Side-chain swaps in a nanobody against a nitroreductase

The target was a nitroreductase from the Terrabacteria group, possibly one domain of a larger protein. The site lay across several of its strands and the neighbouring loops and helices.

Target sequence: MQEEVQHLAGEDFCYLTTTGRRSGKAHTIEIWFALNDTTLYLLSGGRDRADWVKNIHQQPAVQVRLGPTTYMGRARILARGTEDELARQIVFAKYAARSTDDLTEWSRASLAVAIDLLNEVK

Starting nanobody (VHH) sequence: EVQLVESGGGVVQPGGSLRLSCAASGFTLSNNQMYWYRQAAGIERELIASISTRGYPYYVDSVKGRFTISRDNSENTMYLQMNSLRAEDTGLYYCAKRFDRLPEDDGNDESAFYWGQGTLVTVSS

Predicted starting complex, target first:
């Protein structure tokens, strides 16, 4: 799993599927990510107002598609600390070189979310 | 200046095939996730296929098994091979690339893409 996941670290997007907090239905978004080992880190510019963040707050079990592979995952909204700093750093580092926007304020102000990747979904 | 130019559209009978091309300039196609959208009359554009930076294709259910996305990096061109065409495949076909900026949390806003002019596909008996 770890080597296969690392091969996919270069993808532009992952596809995060959350459970709608009111509907109970699956909702999938295309979103930036950075990878450290088998943990994905995401940033939310809308912070806790974003629907996907509200959904994971109620149901942290998620699915994530990276390239051709779908994984089960468990989301964690990060508090201030070392992992929060890492998340911001590695997302910034991945996208800053290829973005025409200045990402400094976005990466500093966003809410960081970790997703622990688990087993593949067949 | 990013430019996308679609070609290869035309009139074809149900069951027929077409190959669409998307010639890209102003950026390296293989360094970007690329998309095909289509727009039937009176409807918003809908995603039909994409190819990731690493080359992995994705297809919506309605075209899976019938359409094939590919790219030729030496020509900086993306393709859509469309087989077993149906009347509901009629529409204006666009290739697309996201801006080099963050997607909004809502995702797939059309204002976040560069679009080509489109190439018309008409499937009629």
């Amino acid at each position: 799993m770890q080597e296969e996941v690392q091969h996919l670290a270069g993808e532009d997007f992952c596809y995060l599927t959350t459970t709608g907090r009111r509907s109970g239905k699956a909702h999938t978004i295309e979103i930036w990510f950075a990878l450290n080992d088998t943990t994905l880190y995401l940033l939310s510019g809308g912070r806790d107002r974003a629907d996907w963040v509200k959904n994971i707050h109620q149901q942290p079990a998620v699915q994530v598609r990276l390239g051709p592979t779908t994984y089960m995952g468990r989301a964690r909204i990060l508090a201030r600390g070392t992992e929060d700093e890492l998340a911001r750093q590695i997302v910034f580092a991945k996208y800053a070189a290829r973005s025409t926007d200045d990402l400094t304020e976005w990466s500093r102000a966003s809410l960081a979310v970790a997703i622990d990747l688990l087993n593949e979904v067949k | 200046e990013v430019q996308l130019v679609e070609s290869g559209g035309g009139v074809v009978q149900p069951g027929g095939s077409l190959r669409l091309s998307c010639a890209a300039s102003g950026f390296t196609l293989s360094n970007n996730q690329m998309y095909w959208y289509r727009q039937a009359a009176g409807i918003e554009r809908e995603l039909i296929a994409s190819i990731s930076t690493r080359g992995y294709p994705y297809y919506v259910d309605s075209v899976k098994g019938r359409f094939t996305i590919s790219r030729d990096n030496s020509e900086n061109t993306m393709y859509l091979q469309m087989n077993s065409l149906r009347a509901e495949d009629t529409g204006l076909y666009y290739c697309a690339k996201r801006f080099d900026r963050l997607p909004e949390d809502d995702g797939n806003d059309e204002s976040a893409f560069y679009w080509g002019q489109g190439t018309l596909v008409t499937v009629s008996s």

All structures and effects here came from computational prediction, and none was measured. Residues were numbered sequentially along each chain, without an antibody numbering scheme. Every swap was in the binder, and each mutant was built on and compared with the best design so far.

1. The first mutant carried D100→T and N108→V in CDR3. D100 had made a backbone hydrogen bond with target S99, and N108 had only grazed target E30. With these swaps, the predicted affinity of the binder for the target fell. The mutant could not be placed reliably, so its contacts offered no explanation, and the starting design was kept.

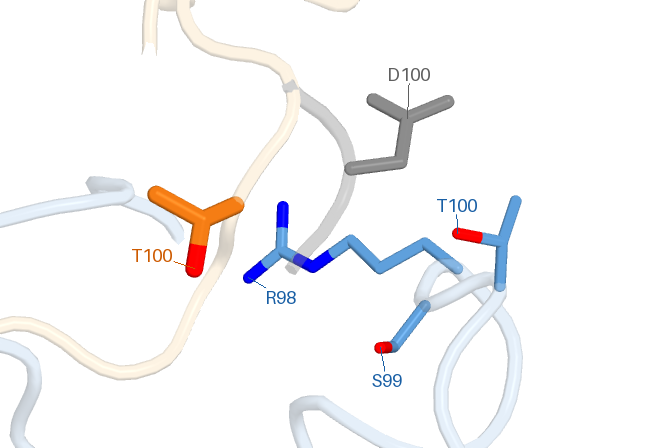
D100→T laid onto the earlier pose near target R98, S99 and T100, with the old side chain gray, the new one orange and target residues blue. Each close-up shows one of several predicted models, with close polar atoms joined by dashes; a bond that most other predictions lack is treated as absent in the text.

2. Y56→R in CDR2 was paired with R98→G in CDR3. Y56 had hydrogen-bonded to target H7 and rested against L8, G67 and P68, while binder R98 had lain against target F13 and formed a salt bridge with E30. In the modelled complex, this was an affinity-reducing change. No dependable pose emerged. Glycine cannot replace a salt bridge, which may have mattered, although losing the tyrosine ring could also have contributed.

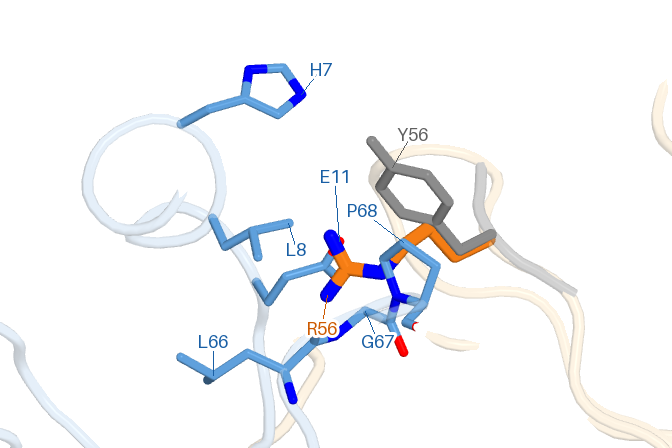
Y56→R laid onto the earlier pose, with target H7, L8, E11, G67 and P68.

3. R54→S and R98→Q replaced two binder arginines. R54, in CDR2, had hydrogen-bonded to target H7 and touched E11, and R98 had engaged target F13 and E30. In this mutant, the predicted interaction was greatly weakened. Its geometry was uncertain, but removing two positive charges that faced acidic residues was a plausible cause.

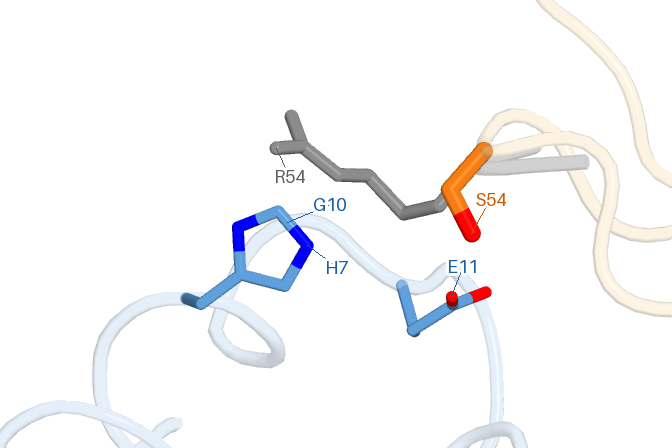
R54→S laid onto the earlier pose, with target H7, G10 and E11.

4. Q33→H in CDR1 came with S52→Y in CDR2. Q33 had touched target F13, hydrogen-bonded to Y15 and E30, and made a backbone hydrogen bond with D12. S52 had hydrogen-bonded to target E11. When evaluated, the pair hurt predicted binding badly, leaving no trustworthy pose. The rings may have fitted poorly where glutamine and serine had made close polar contacts.

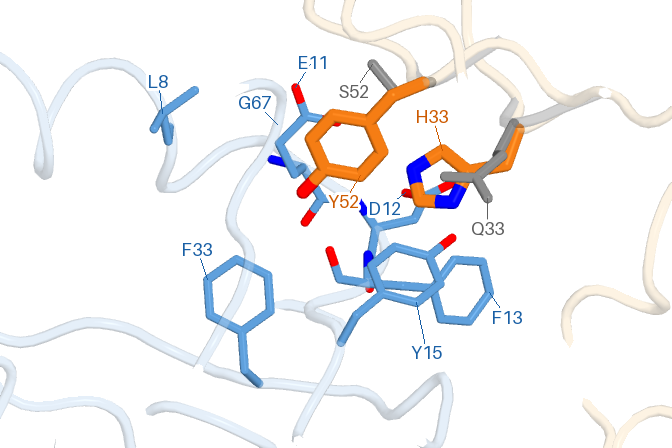
Q33→H and S52→Y laid onto the earlier pose, with target E11, D12, F13 and Y15.

5. D100→T was tried again, now with L102→V in CDR3. D100 had its backbone bond with target S99, and L102 had nestled against target W32, L103 and W106. With these swaps, the modelled complex seemed more loosely bound. New contacts could not be assigned. Valine may have been too short for that hydrophobic patch, but D100→T had also been in the first mutant and could have shared the blame.

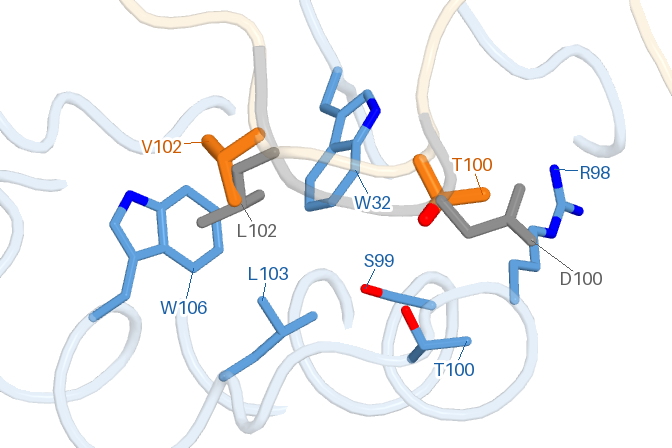
D100→T and L102→V, with target W32, S99, L103 and W106.

6. T53→R and Y56→I both altered CDR2. T53 had hydrogen-bonded to target D12, and Y56 had contacted target H7, L8, G67 and P68. Relative to the starting design, predicted affinity increased greatly, and this became the best design so far. R53 formed a salt bridge with target D12 and a hydrogen bond to the G10 backbone, despite lying near the target's positive R98. I56 rested on target E11. Binder R54 traded its bond to target H7 for a salt bridge with E11, and binder N108 bonded to the target E30 backbone. Better charge pairing with the acidic loop probably helped, though neither swap was tested alone.

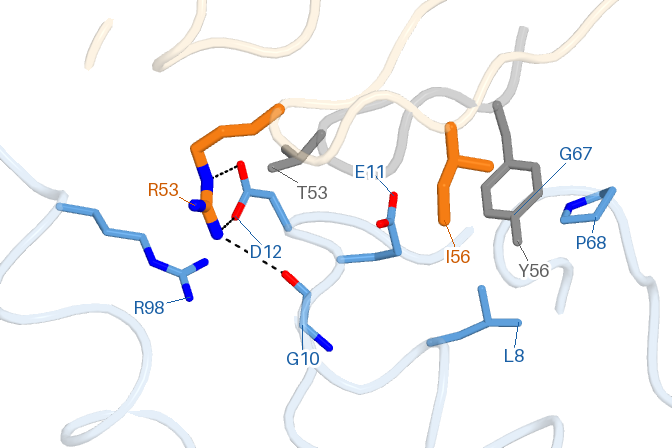
T53→R and Y56→I, with target G10, E11, D12, P68 and R98.

7. R54→K was combined with D100→H. R54 had touched target G10 and formed the E11 salt bridge, while D100's backbone bond now went to target T100. With these swaps, predicted affinity fell sharply. K54 kept only the G10 contact, and H100 found no stable partner. Binder R53 also lost its bond to target G10, and binder R98 left target F13. Lysine preserved the charge without the salt bridge, suggesting that arginine's reach and shape mattered, though H100 may have added to the loss.

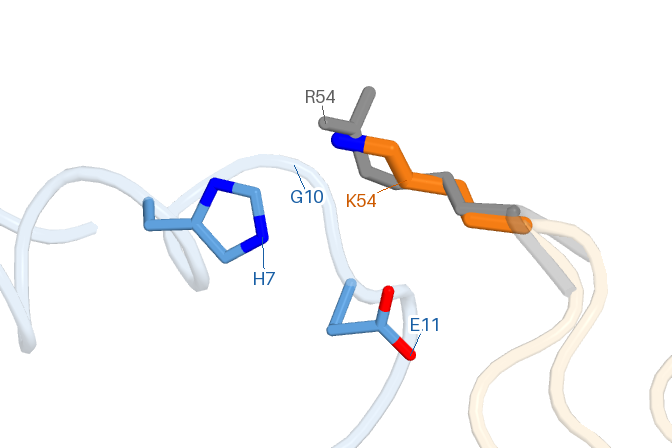
R54→K, with target H7, G10 and E11.

8. L102→F and F113→E were both in CDR3. L102 had contacted target W32, L103 and W106, and F113 had brushed target E30. For the modelled complex, this was a strongly affinity-reducing change. F102 reached only W32, and E113 made no lasting contact. Binder R98 gained packing against target E30, but binder Q33 lost its hydrogen bond to E30 and Y35 its packing there, and R53 lost its bond to target G10. A poorly fitting ring, a new negative charge near E30, or both could have been responsible.

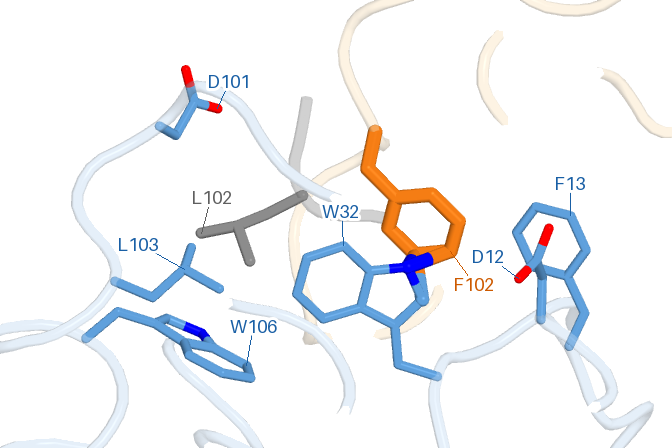
L102→F, with target F13, W32, L103 and W106.

9. R53→Q and Y58→H changed CDR2. R53 had bonded to target D12 and G10, and Y58 had leaned on target R65. In this mutant, the computed interaction was much weakened, and the binder's position was unresolved. Neutral glutamine could not keep the D12 salt bridge, a likely cost that could not be separated from the effect of H58.

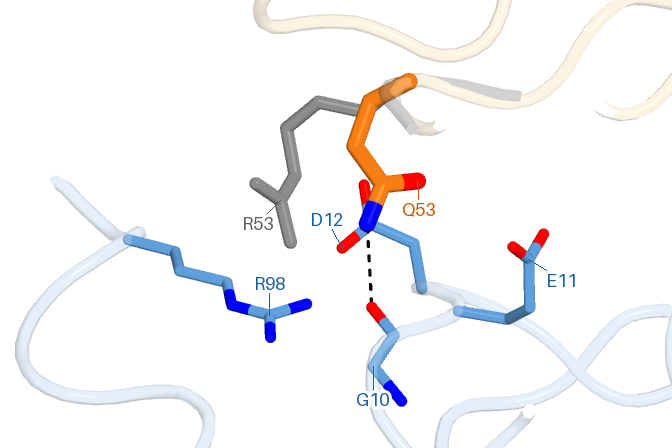
R53→Q, with target G10, E11, D12 and R98.

10. S52→R accompanied Y58→I. S52 had hydrogen-bonded to target E11, and Y58 had lain against target R65. On evaluation, these swaps severely hurt predicted binding. The binder adopted a different pose in which neither new residue held a contact. As with tyrosine earlier, position 52 may have lacked room for a large side chain, even one whose charge complemented E11.

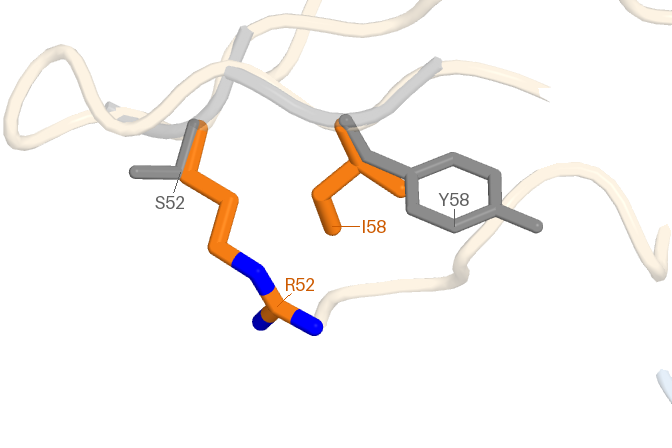
S52→R and Y58→I, with the old binder laid onto the new pose.

11. R98→P and D105→N altered CDR3. Binder R98 had engaged target F13 and E30, and D105 had touched target A50 and hydrogen-bonded to W52. With this pair, the modelled complex seemed far more loosely bound. The pose shifted, and N105 packed and hydrogen-bonded with target E30, including backbone to backbone, while P98 scarcely reached it. Binder Q33 and Y35 each lost an E30 contact, and R53 lost its bond to target G10. Losing the salt bridge and constraining the loop with proline probably outweighed the new bonds.

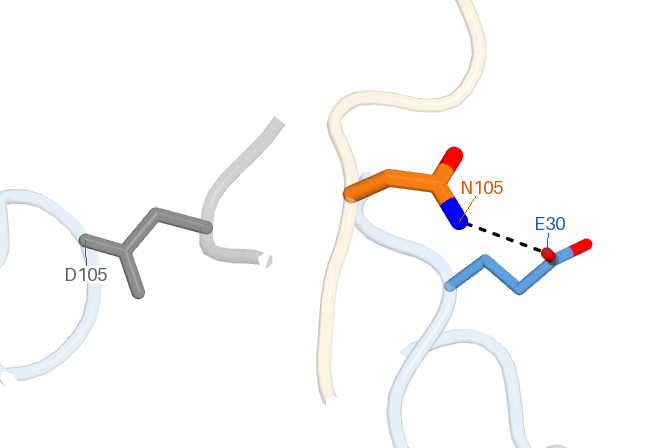
D105→N beside target E30, with the old binder laid onto the new pose.

12. Q33→N was paired with Y58→D. Q33 had touched target F13 and hydrogen-bonded to Y15 and E30, and Y58 had contacted target R65. Against the best design so far, predicted affinity decreased steeply. The binder sat differently, with neither new residue steadily engaged. Asparagine may have been too short for glutamine's bonds, and aspartate may have been a poor substitute for an aromatic surface.

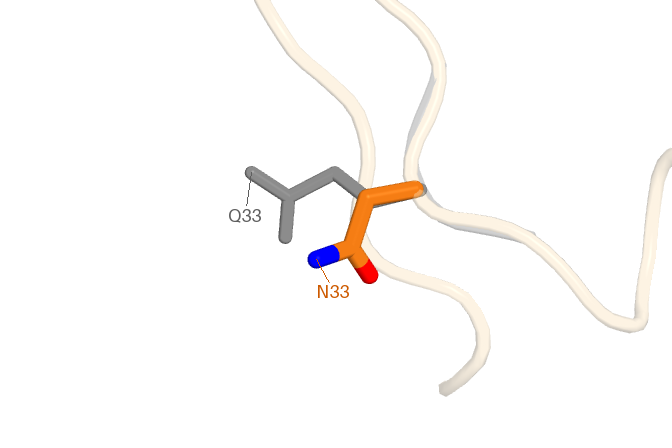
Q33→N, with the old binder laid onto the new pose.

13. D105→I and G107→L put two hydrophobic side chains into CDR3. D105 had contacted target A50 and W52, and G107 had only skimmed target E30. With these swaps, predicted affinity rose, and both were carried forward. In a shifted pose, I105 lay against target E30 and paired with its backbone, while L107 covered target Y15 and E30. Binder R101 gained a hydrogen bond to target T100 and a salt bridge with target D101. Binder R53, D100 and L102 lost contacts with target G10, T100 and W32, respectively. Added packing along the strand plausibly outweighed those losses.

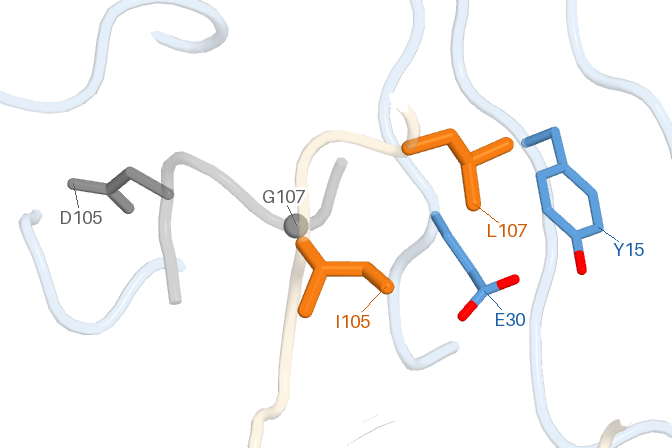
D105→I and G107→L beside target Y15 and E30, with the old binder laid onto the new pose.

14. I56→R in CDR2 came with P103→V in CDR3. I56 had touched target E11, and P103 had packed against target W32 and W106 and paired with the W32 backbone. In the modelled complex, this was an affinity-reducing change, and it was dropped. V103 kept proline's contacts. R56 formed a salt bridge with target E11 and touched G67 and P68, but binder S52 and R54 both lost E11, with R54 bonding to the target G10 backbone instead. The new arginine may simply have displaced two existing partners.

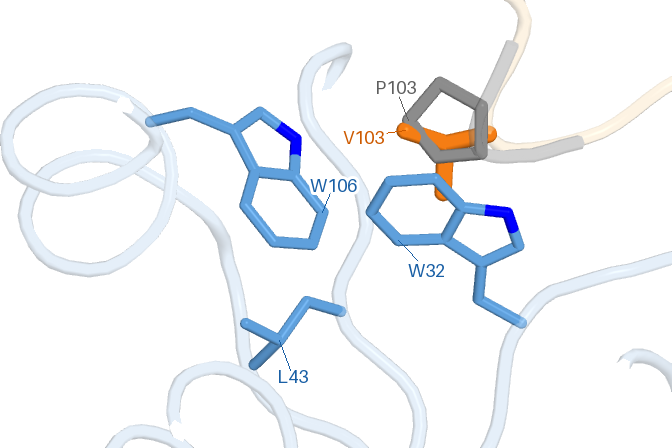
P103→V, with target W32, L43 and W106.

15. R101→G and D106→N removed two charges from CDR3. R101 had bonded to target T100 and D101, and D106 had lightly touched target H27 and T28. In this mutant, the predicted interaction was strengthened, and both swaps were kept. G101 only grazed target W32 and D101, and N106 remained as peripheral as the aspartate. The contacts did not explain the gain, which came despite a lost salt bridge.

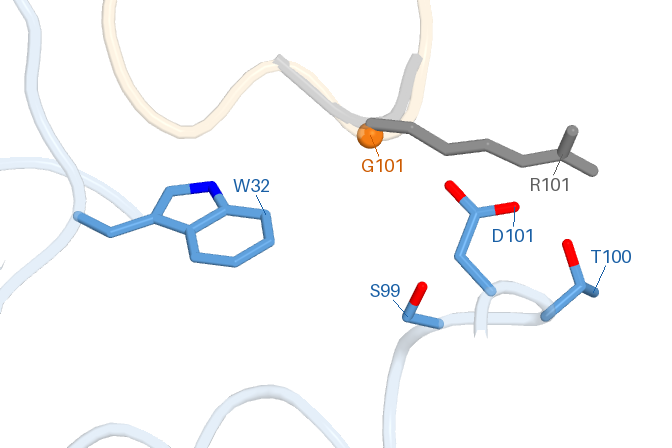
R101→G, with target W32, S99, T100 and D101.

Mutant 15 was the best design overall, with far better predicted binding than the start. It carried T53→R, Y56→I, R101→G, D105→I, D106→N and G107→L.

Final sequence: EVQLVESGGGVVQPGGSLRLSCAASGFTLSNNQMYWYRQAAGIERELIASISRRGIPYYVDSVKGRFTISRDNSENTMYLQMNSLRAEDTGLYYCAKRFDGLPEINLNDESAFYWGQGTLVTVSS

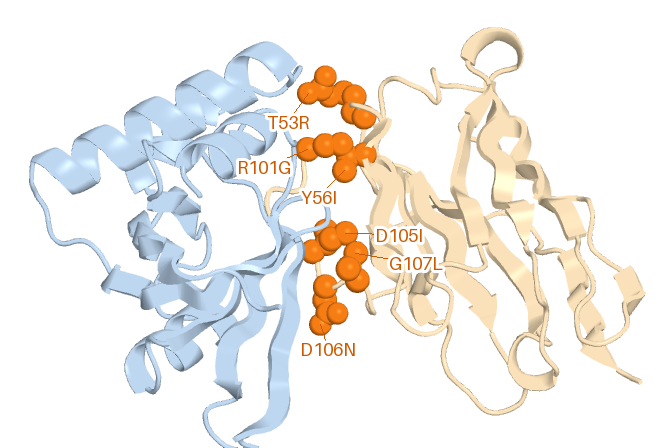
The final complex, with the target pale blue, the binder pale orange and side chains that differ from the start as orange spheres.

The predictions favored a binder that matched the target's acidic residues with arginines: R53 to target D12, R54 to E11 and R98 to E30. Around these, they favored a small hydrogen-bonding S52 and a nonpolar I56 beside target E11, Q33 bonding to target Y15 and E30, and an aromatic Y58 against target R65. Binder Y35, never varied, also bonded to E30. In CDR3, the preferred design paired the backbones of P103 and I105 with target W32 and E30, placed hydrophobic L107 over target Y15, and used the unchanged E104 to contact target I31 and W52.

The predictions disfavored mutants that replaced any of those three arginines, enlarged position 52, altered Q33, Y58 or L102, added a competing arginine near target E11, or put an acidic residue at position 113, near target E30. Because every mutant carried two swaps, these preferences for individual positions remained inferences.